The target is a protein-tyrosine-phosphatase from Gammaproteobacteria, and the starting design is a minibinder of 93 residues.

Target sequence: MFKRILFVCTGNICRSAMAEGMLRAQLDDSFEVASAGIGALIGHPADEHAREILAGQGIDIAAHRARQATTQVLRWADLVLCMEKHHVEEVHRIDPTSRGKTFLVGHWQDRYEVPDPYRQGREAFVQTLGELTDTLATWLPKLR

Starting binder sequence: EEVTYTYEKLSDKEYLITAENGDEAILRYDKKLNLGLLYNPDEDGEPTITAYYLVKFDGDKLIAVNSDIQVERVPLTDEALDNKLKEAYDKLN

The predicted pose of the binder on its target:
């Protein structure tokens, strides 16, 4: 049963931080949701646009601090969901035992990759919100 | 935006930095350029370069600003890391 879910992007301040907050808000407290980056800005809060946009959805990620996707972090997870194909490849390199539990977040959407909104302005983060909303909806039936 | 780390000097150019959440990374700092390169060595000893910072030391704290995210595998040699710092400096200036 998948109880520990890890989202992975590059810096862990945009996409994976948003996905973490969004999924946690839709699951009960028996689930543990986290996120990490393959090149994390360790200790940074989520991007200001990410925080503001999710706050508008009633989702508070102000406490988020970026962390590195280490072997230990990856082994904690029952399911690893990556934003891009190259994130999947890097997760496999960091921890080869993760191959069976690591997927693109867009796996059920013909392996759709969620683009990086970093430094693209607020509207890119609004688009990311929509894309993550759609992508997470494909995963929720599989987790509940 | 600014991020504050505690730090421990490892060598002439390298510092172990610790974030508020306890995560650790290596910062390679060039004092002439006033620019730091943050990286996390993996099991193979080849780093993933994640950010370049303008750095300010304030007592036992290190304050980092103006990060730019880049994911890149670089050999763990002084020459390779220093070349990447120079490249990043040139892009910023």
């Amino acid at each position: 049963m998948f109880k520990r879910i890890l989202f992975v992007c590059t810096g862990n301040i945009c996409r994976s931080a948003m996905a973490e907050g969004m999924l946690r808000a839709q699951l009960d407290d028996s689930f543990e949701v986290a996120s990490a980056g393959i090149g994390a800005l360790i200790g940074h809060p989520a991007d200001e646009h990410a925080r503001e946009i999710l706050a508008g959805q009633g989702i508070d990620i102000a406490a988020h601090r970026a962390r590195q996707a280490t072997t230990q972090v990856l082994r904690w997870a029952d399911l690893v969901l990556c934003m891009e194909k190259h994130h999947v490849e890097e997760v496999h390199r960091i921890d080869p035992t993760s191959r069976g539990k690591t997927f693109l977040v867009g796996h059920w959407q013909d392996r759709y990759e969620v683009p990086d909104p970093y430094r693209q302005g607020r509207e890119a983060f609004v688009q990311t919100l929509g894309e993550l909303t759609d992508t997470l909806a494909t995963w929720l039936p599989k987790l509940r | 935006e600014e991020v504050t780390y505690t730090y421990e000097k490892l060598s002439d150019k390298e510092y172990l930095i610790t974030a508020e959440n306890g995560d650790e990374a290596i910062l390679r700092y060039d004092k002439k350029l006033n620019l730091g390169l943050l990286y996390n060595p993996d099991e193979d000893g080849e780093p993933t370069i994640t950010a370049y910072y303008l750095v300010k030391f304030d007592g036992d704290k290190l304050i980092a600003v103006n990060s730019d995210i880049q994911v890149e595998r670089v050999p763990l040699t002084d020459e390779a890391l220093d070349n990447k710092l120079k490249e990043a400096y040139d892009k910023l200036n």

The binder lays its strands and loops mainly against target loops. Its Tyr5, Ile17, Ala19, Asp23 and Ala25 gather around target Ile42, while Asn21 and Asp23 hydrogen-bond to the backbone of target Ala66 and Gln68. Elsewhere, binder Ile69 rests on target Leu41 and Tyr118, and binder Asp68 and Arg73 form salt bridges with target Arg119 and Glu90.

All structures and outcomes here are computed, not measured, with each effect judged by comparing predicted interfaces. Each round modifies the parent, meaning the best design so far. Residues belong to the binder unless marked as the target's.

## Round 1

Glu43 grazes target Thr71, and Ile69 lies against target Leu41 and Tyr118. What follows from Glu43→Asp with Ile69→Lys?

Prediction: The pair is neutral in silico, and the parent stays. Asp43 has no lasting contact. Lys69 keeps both neighbours and adds a backbone hydrogen bond to target Tyr118, so its long carbon chain may stand in for isoleucine.

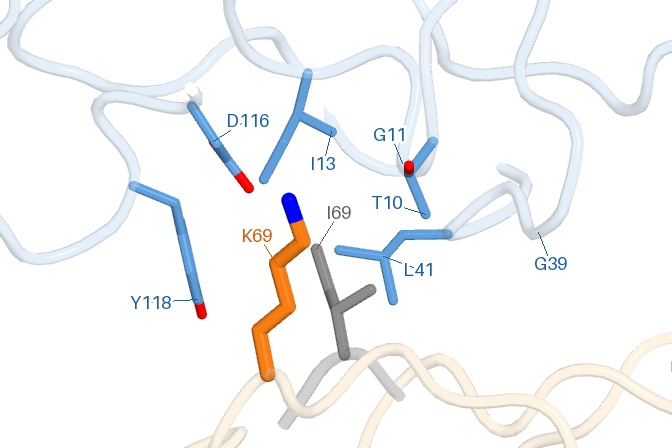
Ile69→Lys near target Leu41 and Tyr118, with the old side chain gray, the new one orange and target residues blue. Throughout, dashed lines are the polar contacts of just the one model drawn; the discussion ignores those that don't recur across predictions.

## Round 2

Val3 touches target His44, Asp23 meets target Ile42, Arg67 and Gln68, and Asn40 also touches that glutamine. How do Val3→Ile, Asp23→Asn and Asn40→Thr fare?

Prediction: The variant ranks about level with the parent and is not kept. Each replacement preserves its contacts, and Asn21 gains a hydrogen bond to the backbone of target Arg65. The charge at position 23 appears dispensable.

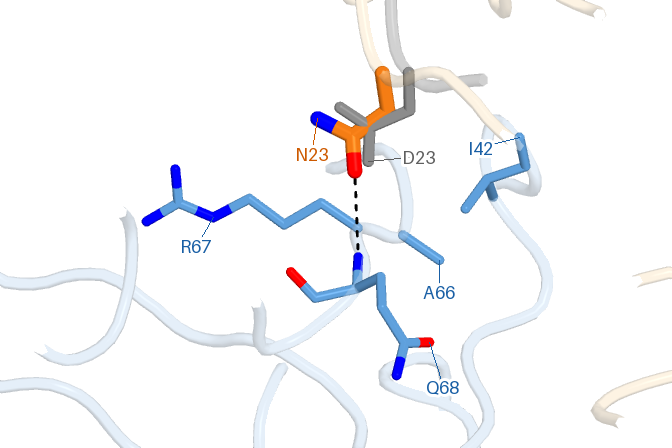
Asp23→Asn beside target Ile42, Arg67 and Gln68.

## Round 3

In the binder's loops, Asn40 leans on target Gln68, while Thr48 only skims target Ile38, Gly39 and Glu90. What do Asn40→Pro and Thr48→Ile do?

Prediction: Computed binding goes up, and both replacements are carried forward. Pro40 stays against target Gln68, and Ile48 now packs against target Glu90. Proline may steady the loop and isoleucine may bury more surface, but their contributions cannot be separated.

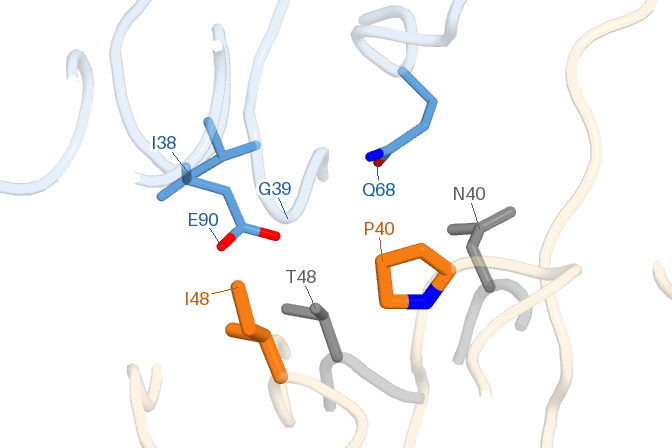
Thr48→Ile and Asn40→Pro with target Ile38, Gly39, Gln68 and Glu90.

## Round 4

The strand residues Glu24 and Ala51 lightly brush target Ile42 and Leu41, respectively. What happens with Glu24→Lys and Ala51→Phe?

Prediction: The design ranks far lower, with no reliable placement on the target. Phenylalanine may be too bulky for alanine's space, or the charge reversal may be unwelcome near the target's arginines.

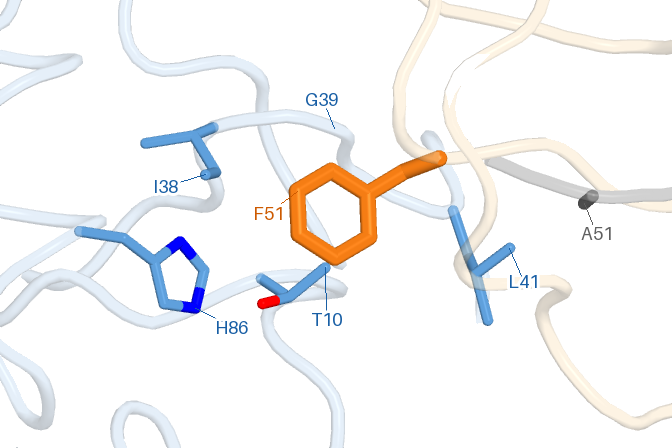
Ala51→Phe, overlaid on the parent's pose, near target Ile38, Gly39 and Leu41.

## Round 5

Asp23 sits against target Ile42 and Arg67 and bonds to the backbone of target Gln68. In this parent, Glu43 forms a salt bridge with target Arg93. How does Asp23→Phe with Glu43→Asp compare?

Prediction: This pair is expected to hurt badly, and the binder's position becomes uncertain. A phenyl ring offers no hydrogen bond and probably crowds the site, while the shorter Asp43 might reach the arginine less easily.

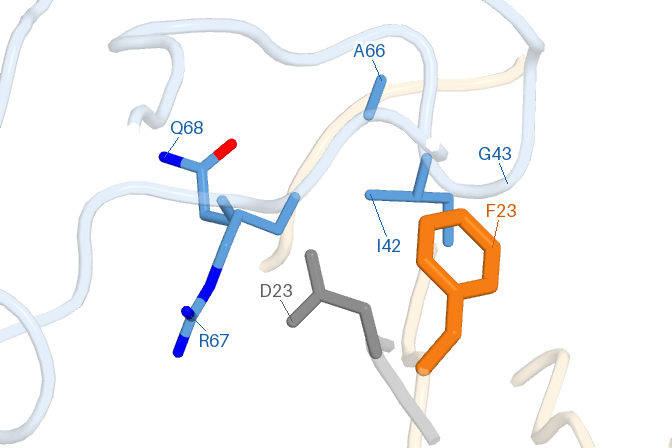
Asp23→Phe, overlaid on the parent's pose, among target Ile42, Arg67 and Gln68.

## Round 6

Glu43 pairs with target Arg93, Ile69 covers target Leu41 and Tyr118, and Arg73 pairs with target Glu90 while lying against target Arg93. What comes of Glu43→Leu, Ile69→Glu and Arg73→Pro?

Prediction: Computed binding drops steeply, and no dependable pose emerges. Removing the salt bridges and putting a carboxylate on a hydrophobic patch are both plausible causes.

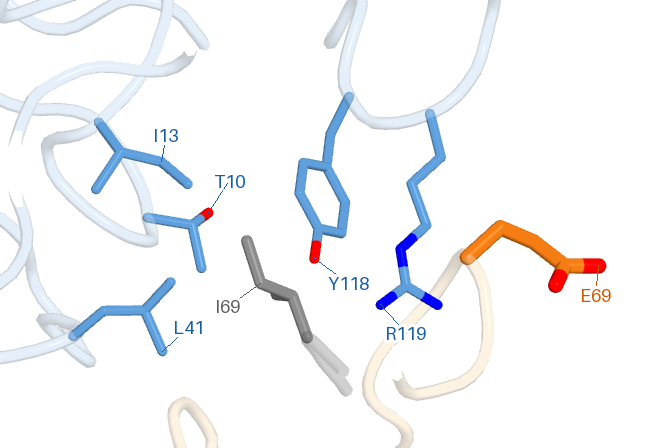
Ile69→Glu, overlaid on the parent's pose, near target Leu41, Tyr118 and Arg119.

## Round 7

Glu24 hardly reaches target Ile42, whereas Arg73 holds its salt bridge with target Glu90. What if both charges are reversed, by Glu24→Lys and Arg73→Glu?

Prediction: The variant greatly underperforms in silico and cannot be placed with confidence. Glu73 would probably repel target Glu90, although Lys24, shared with round 4, could also be responsible.

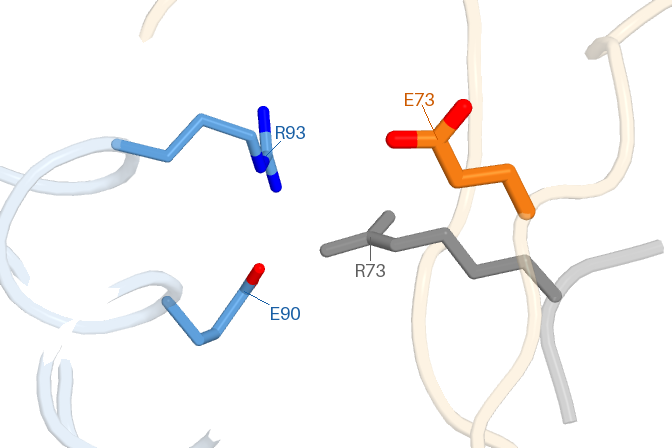
Arg73→Glu with target Glu90 and Arg93.

## Round 8

Ile17 now only grazes target Ile42, and Asp23 still contacts target Ile42, Arg67 and Gln68. Where do Ile17→Leu and Asp23→Ser leave the design?

Prediction: It ranks far higher and becomes the parent. Leu17 remains marginal, and Ser23 keeps aspartate's contacts, including the hydrogen bond. Asn21 and Thr50 gain bonds to the backbone of target Arg65 and Gly39, respectively, and Ile48 moves from target Glu90 to target Ile38. A small, uncharged serine may let the binder settle more snugly, though this round does not isolate it.

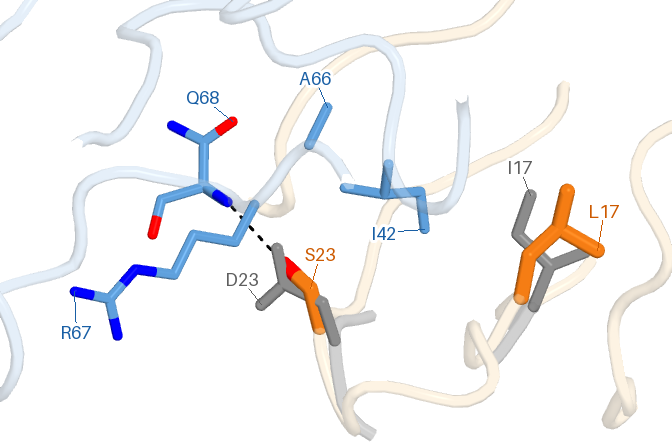
Asp23→Ser and Ile17→Leu with target Ile42, Ala66, Arg67 and Gln68.

## Round 9

Ser23 touches target Ile42 and Arg67 and bonds to the backbone of target Gln68, while Lys32 has no stable target contact. What is the effect of Ser23→Asp with Lys32→Asp?

Prediction: The combination is predicted to be strongly deleterious. Asp23 trades serine's contacts for a salt bridge with target Arg67, and Glu20 gains one with target Arg65. However, Tyr5 stops packing against target Ile42, and Asn21 loses its bond to target Arg65. The new charge pairs apparently cannot replace a close fit.

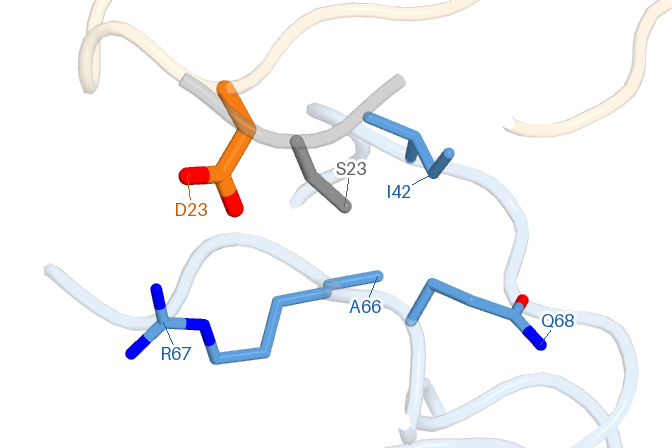
Ser23→Asp beside target Ile42, Arg67 and Gln68.

## Round 10

Ser23 has those same contacts in the parent, and Asp58 makes no steady contact with the target. What about Ser23→Asp with Asp58→Glu?

Prediction: Computed binding goes down. The pose shifts, Asp23 only skims the target, and Tyr5 and Ala19 lose their packing on target Ile42. Aspartate is common to this round and the last, which suggests that serine suits the position better.

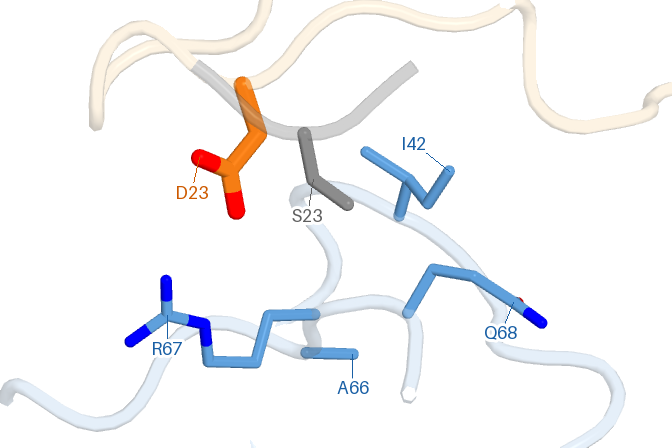
Ser23→Asp with target Ile42, Ala66, Arg67 and Gln68.

## Round 11

Leu38 lightly touches target Ala40, Leu41 and Ile42, while Gly45 and Asp58 have no regular target partner. How do Leu38→Ile, Gly45→Gln and Asp58→Glu perform?

Prediction: The variant outperforms the parent in silico and takes its place. Ile38 just brushes target Ala40, the other replacements still lack steady contacts, and Tyr53 loses its packing against target His44. The contacts do not explain the gain.

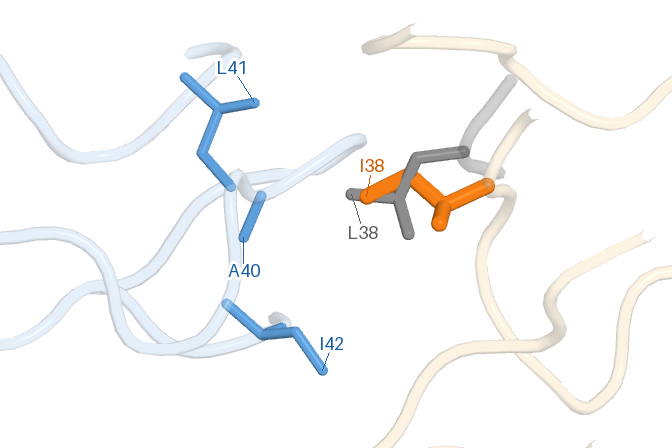
Leu38→Ile near target Ala40, Leu41 and Ile42.

## Round 12

On the second strand, Leu17 grazes target Ile42 and Ala19 presses against it. Ser67, in a loop, has no lasting target contact. What results from Leu17→Phe, Ala19→Pro and Ser67→Arg?

Prediction: The trio ranks much lower, leaving the binding mode unresolved. Proline lacks the backbone NH used in strand pairing and may distort the surface that receives target Ile42. The larger Phe17 and Arg67 could contribute too.

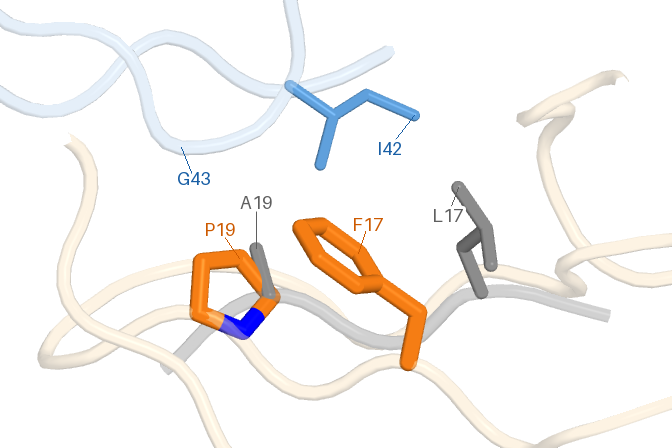
Ala19→Pro and Leu17→Phe beside target Ile42 and Gly43.

## Round 13

Ser23 hydrogen-bonds to the backbone of target Gln68, and Thr50 rests on target Gly39. What do Ser23→Ala and Thr50→Val bring?

Prediction: Computed binding falls sharply, with no trustworthy pose. Each replacement removes a hydroxyl while changing size little, so hydrogen bonding probably matters at one or both positions.

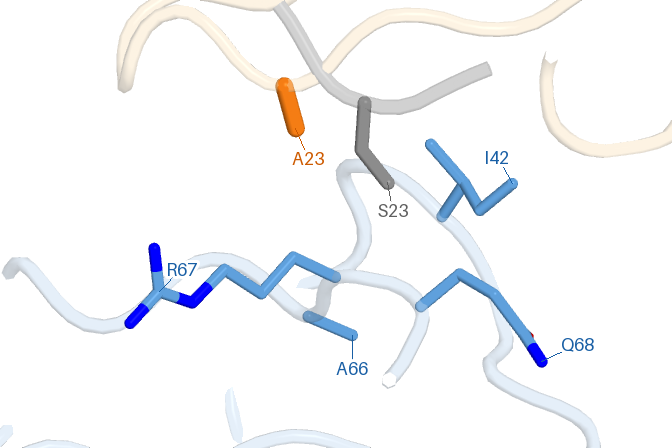
Ser23→Ala among target Ile42, Arg67 and Gln68.

## Round 14

Val3 lies against target Gly43 and His44, and Ile69 against target Leu41 and Tyr118. How does the design respond to Val3→Arg and Ile69→Met?

Prediction: It underperforms by a wide margin in silico. Arg3 touches target His44 and Pro45, Met69 has no steady contact, and Tyr5 and Ala19 no longer pack against target Ile42. Compact, branched residues may seat the binder better, but Lys69 is tolerated in round 1, so length alone at position 69 is an unlikely cause.

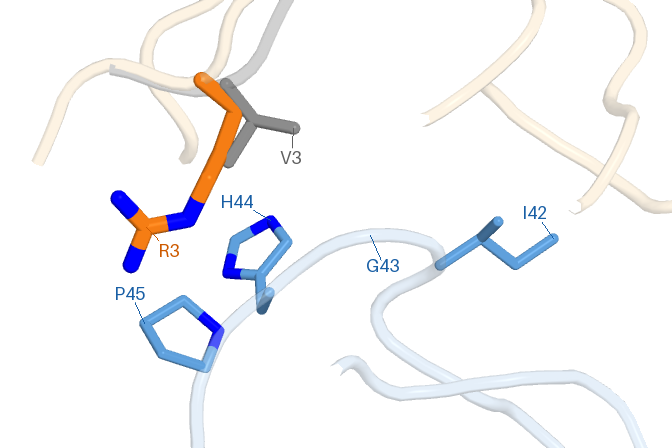
Val3→Arg near target Gly43, His44 and Pro45.

## Round 15

Asn21 bonds to the backbone of target Arg65 and Ala66, and Thr50 sits on target Gly39. What follows from Asn21→Phe and Thr50→Asn?

Prediction: Together they are expected to hurt severely, and no convincing complex is found. Phenylalanine cannot reproduce the hydrogen bonds of an amide, and asparagine may suit the strand at position 50 less well than threonine.

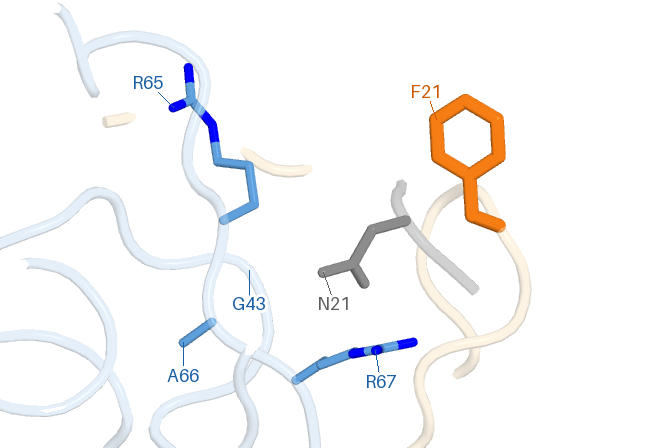
Asn21→Phe, overlaid on the parent's pose, beside target Arg65, Ala66 and Arg67.

## Round 16

Glu43 now lies near the like-charged target Glu90, and Asp68 forms a salt bridge with target Arg119. How do Glu43→Pro and Asp68→Tyr fare?

Prediction: The design ranks far below the parent. Neither new residue holds a target contact, and packing around target Ile42 loosens. Losing the salt bridge or reshaping the loop with proline may outweigh any relief of repulsion.

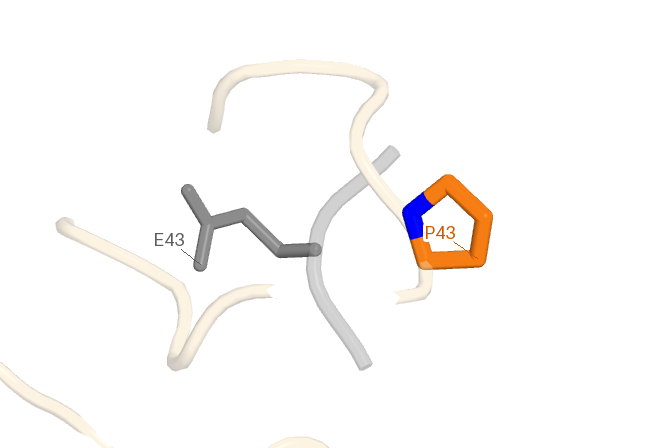
Glu43→Pro, with the parent overlaid on the new pose and no target residue near enough to draw.

## Round 17

Glu24 skims target Ile42 and Gln68, and Ile48 nestles against target Ile38. What happens with Glu24→Arg and Ile48→Lys?

Prediction: The pair is predicted to be highly deleterious, and its pose is uncertain. Lysine would bring charge to a hydrophobic contact. Every variant with a positive residue at position 24 also ranks far lower, though none tests that change alone.

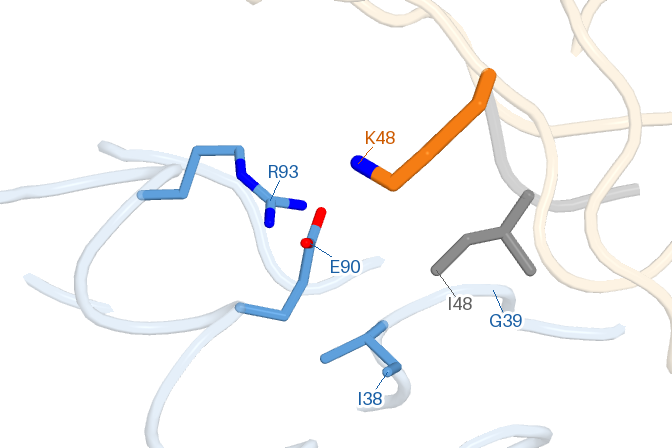
Ile48→Lys, overlaid on the parent's pose, near target Ile38, Gly39, Glu90 and Arg93.

## What does this target want from a binder?

The best design is the one from round 11, which ranks far above the start and has a confidently predicted interface. It carries Ile17→Leu, Asp23→Ser, Leu38→Ile, Asn40→Pro, Gly45→Gln, Thr48→Ile and Asp58→Glu.

Final binder sequence: EEVTYTYEKLSDKEYLLTAENGSEAILRYDKKLNLGLIYPPDEDQEPIITAYYLVKFEGDKLIAVNSDIQVERVPLTDEALDNKLKEAYDKLN

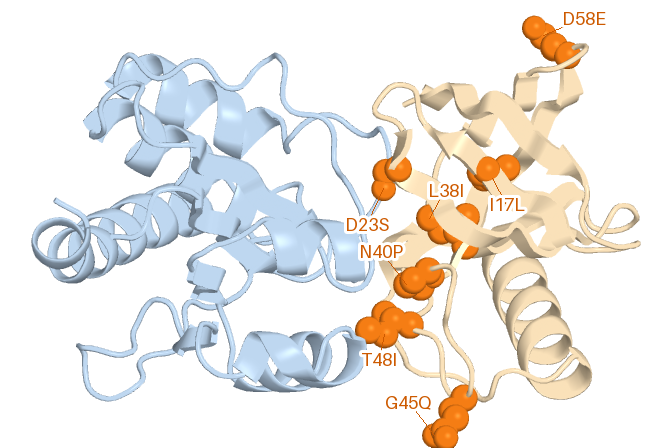
The final complex, with the target pale blue, the binder pale orange and side chains that differ from the start as orange spheres.

The predictions favor a close fit around target Ile42, supplied by Tyr5 and the small Ala19 and Ala25. Beside it, they favor compact polar residues that bond to the target's backbone: Asn21 for target Arg65 and Ala66, and Ser23 for target Gln68. Serine over aspartate at position 23 is the best-supported preference, despite the neighbouring target arginine.

Around this centre, the favored design sets branched side chains against target loops: Val3 on His44, Ile48 on Ile38, Thr50 on Gly39, Ile69 on Leu41 and Tyr118, and Val71 on Thr10. Pro40 rests on target Gln68, Tyr53 hydrogen-bonds to target His44, and Asp68 and Arg73 complement the charges of target Arg119 and Glu90.

Because the replacements come in groups, the cautions are inferences. The predictions argue against bulky or nonpolar residues at positions 21 and 23, proline in the strand at 19, positive charge at 3, 24 or 48, and giving up the salt bridges at 68 and 73.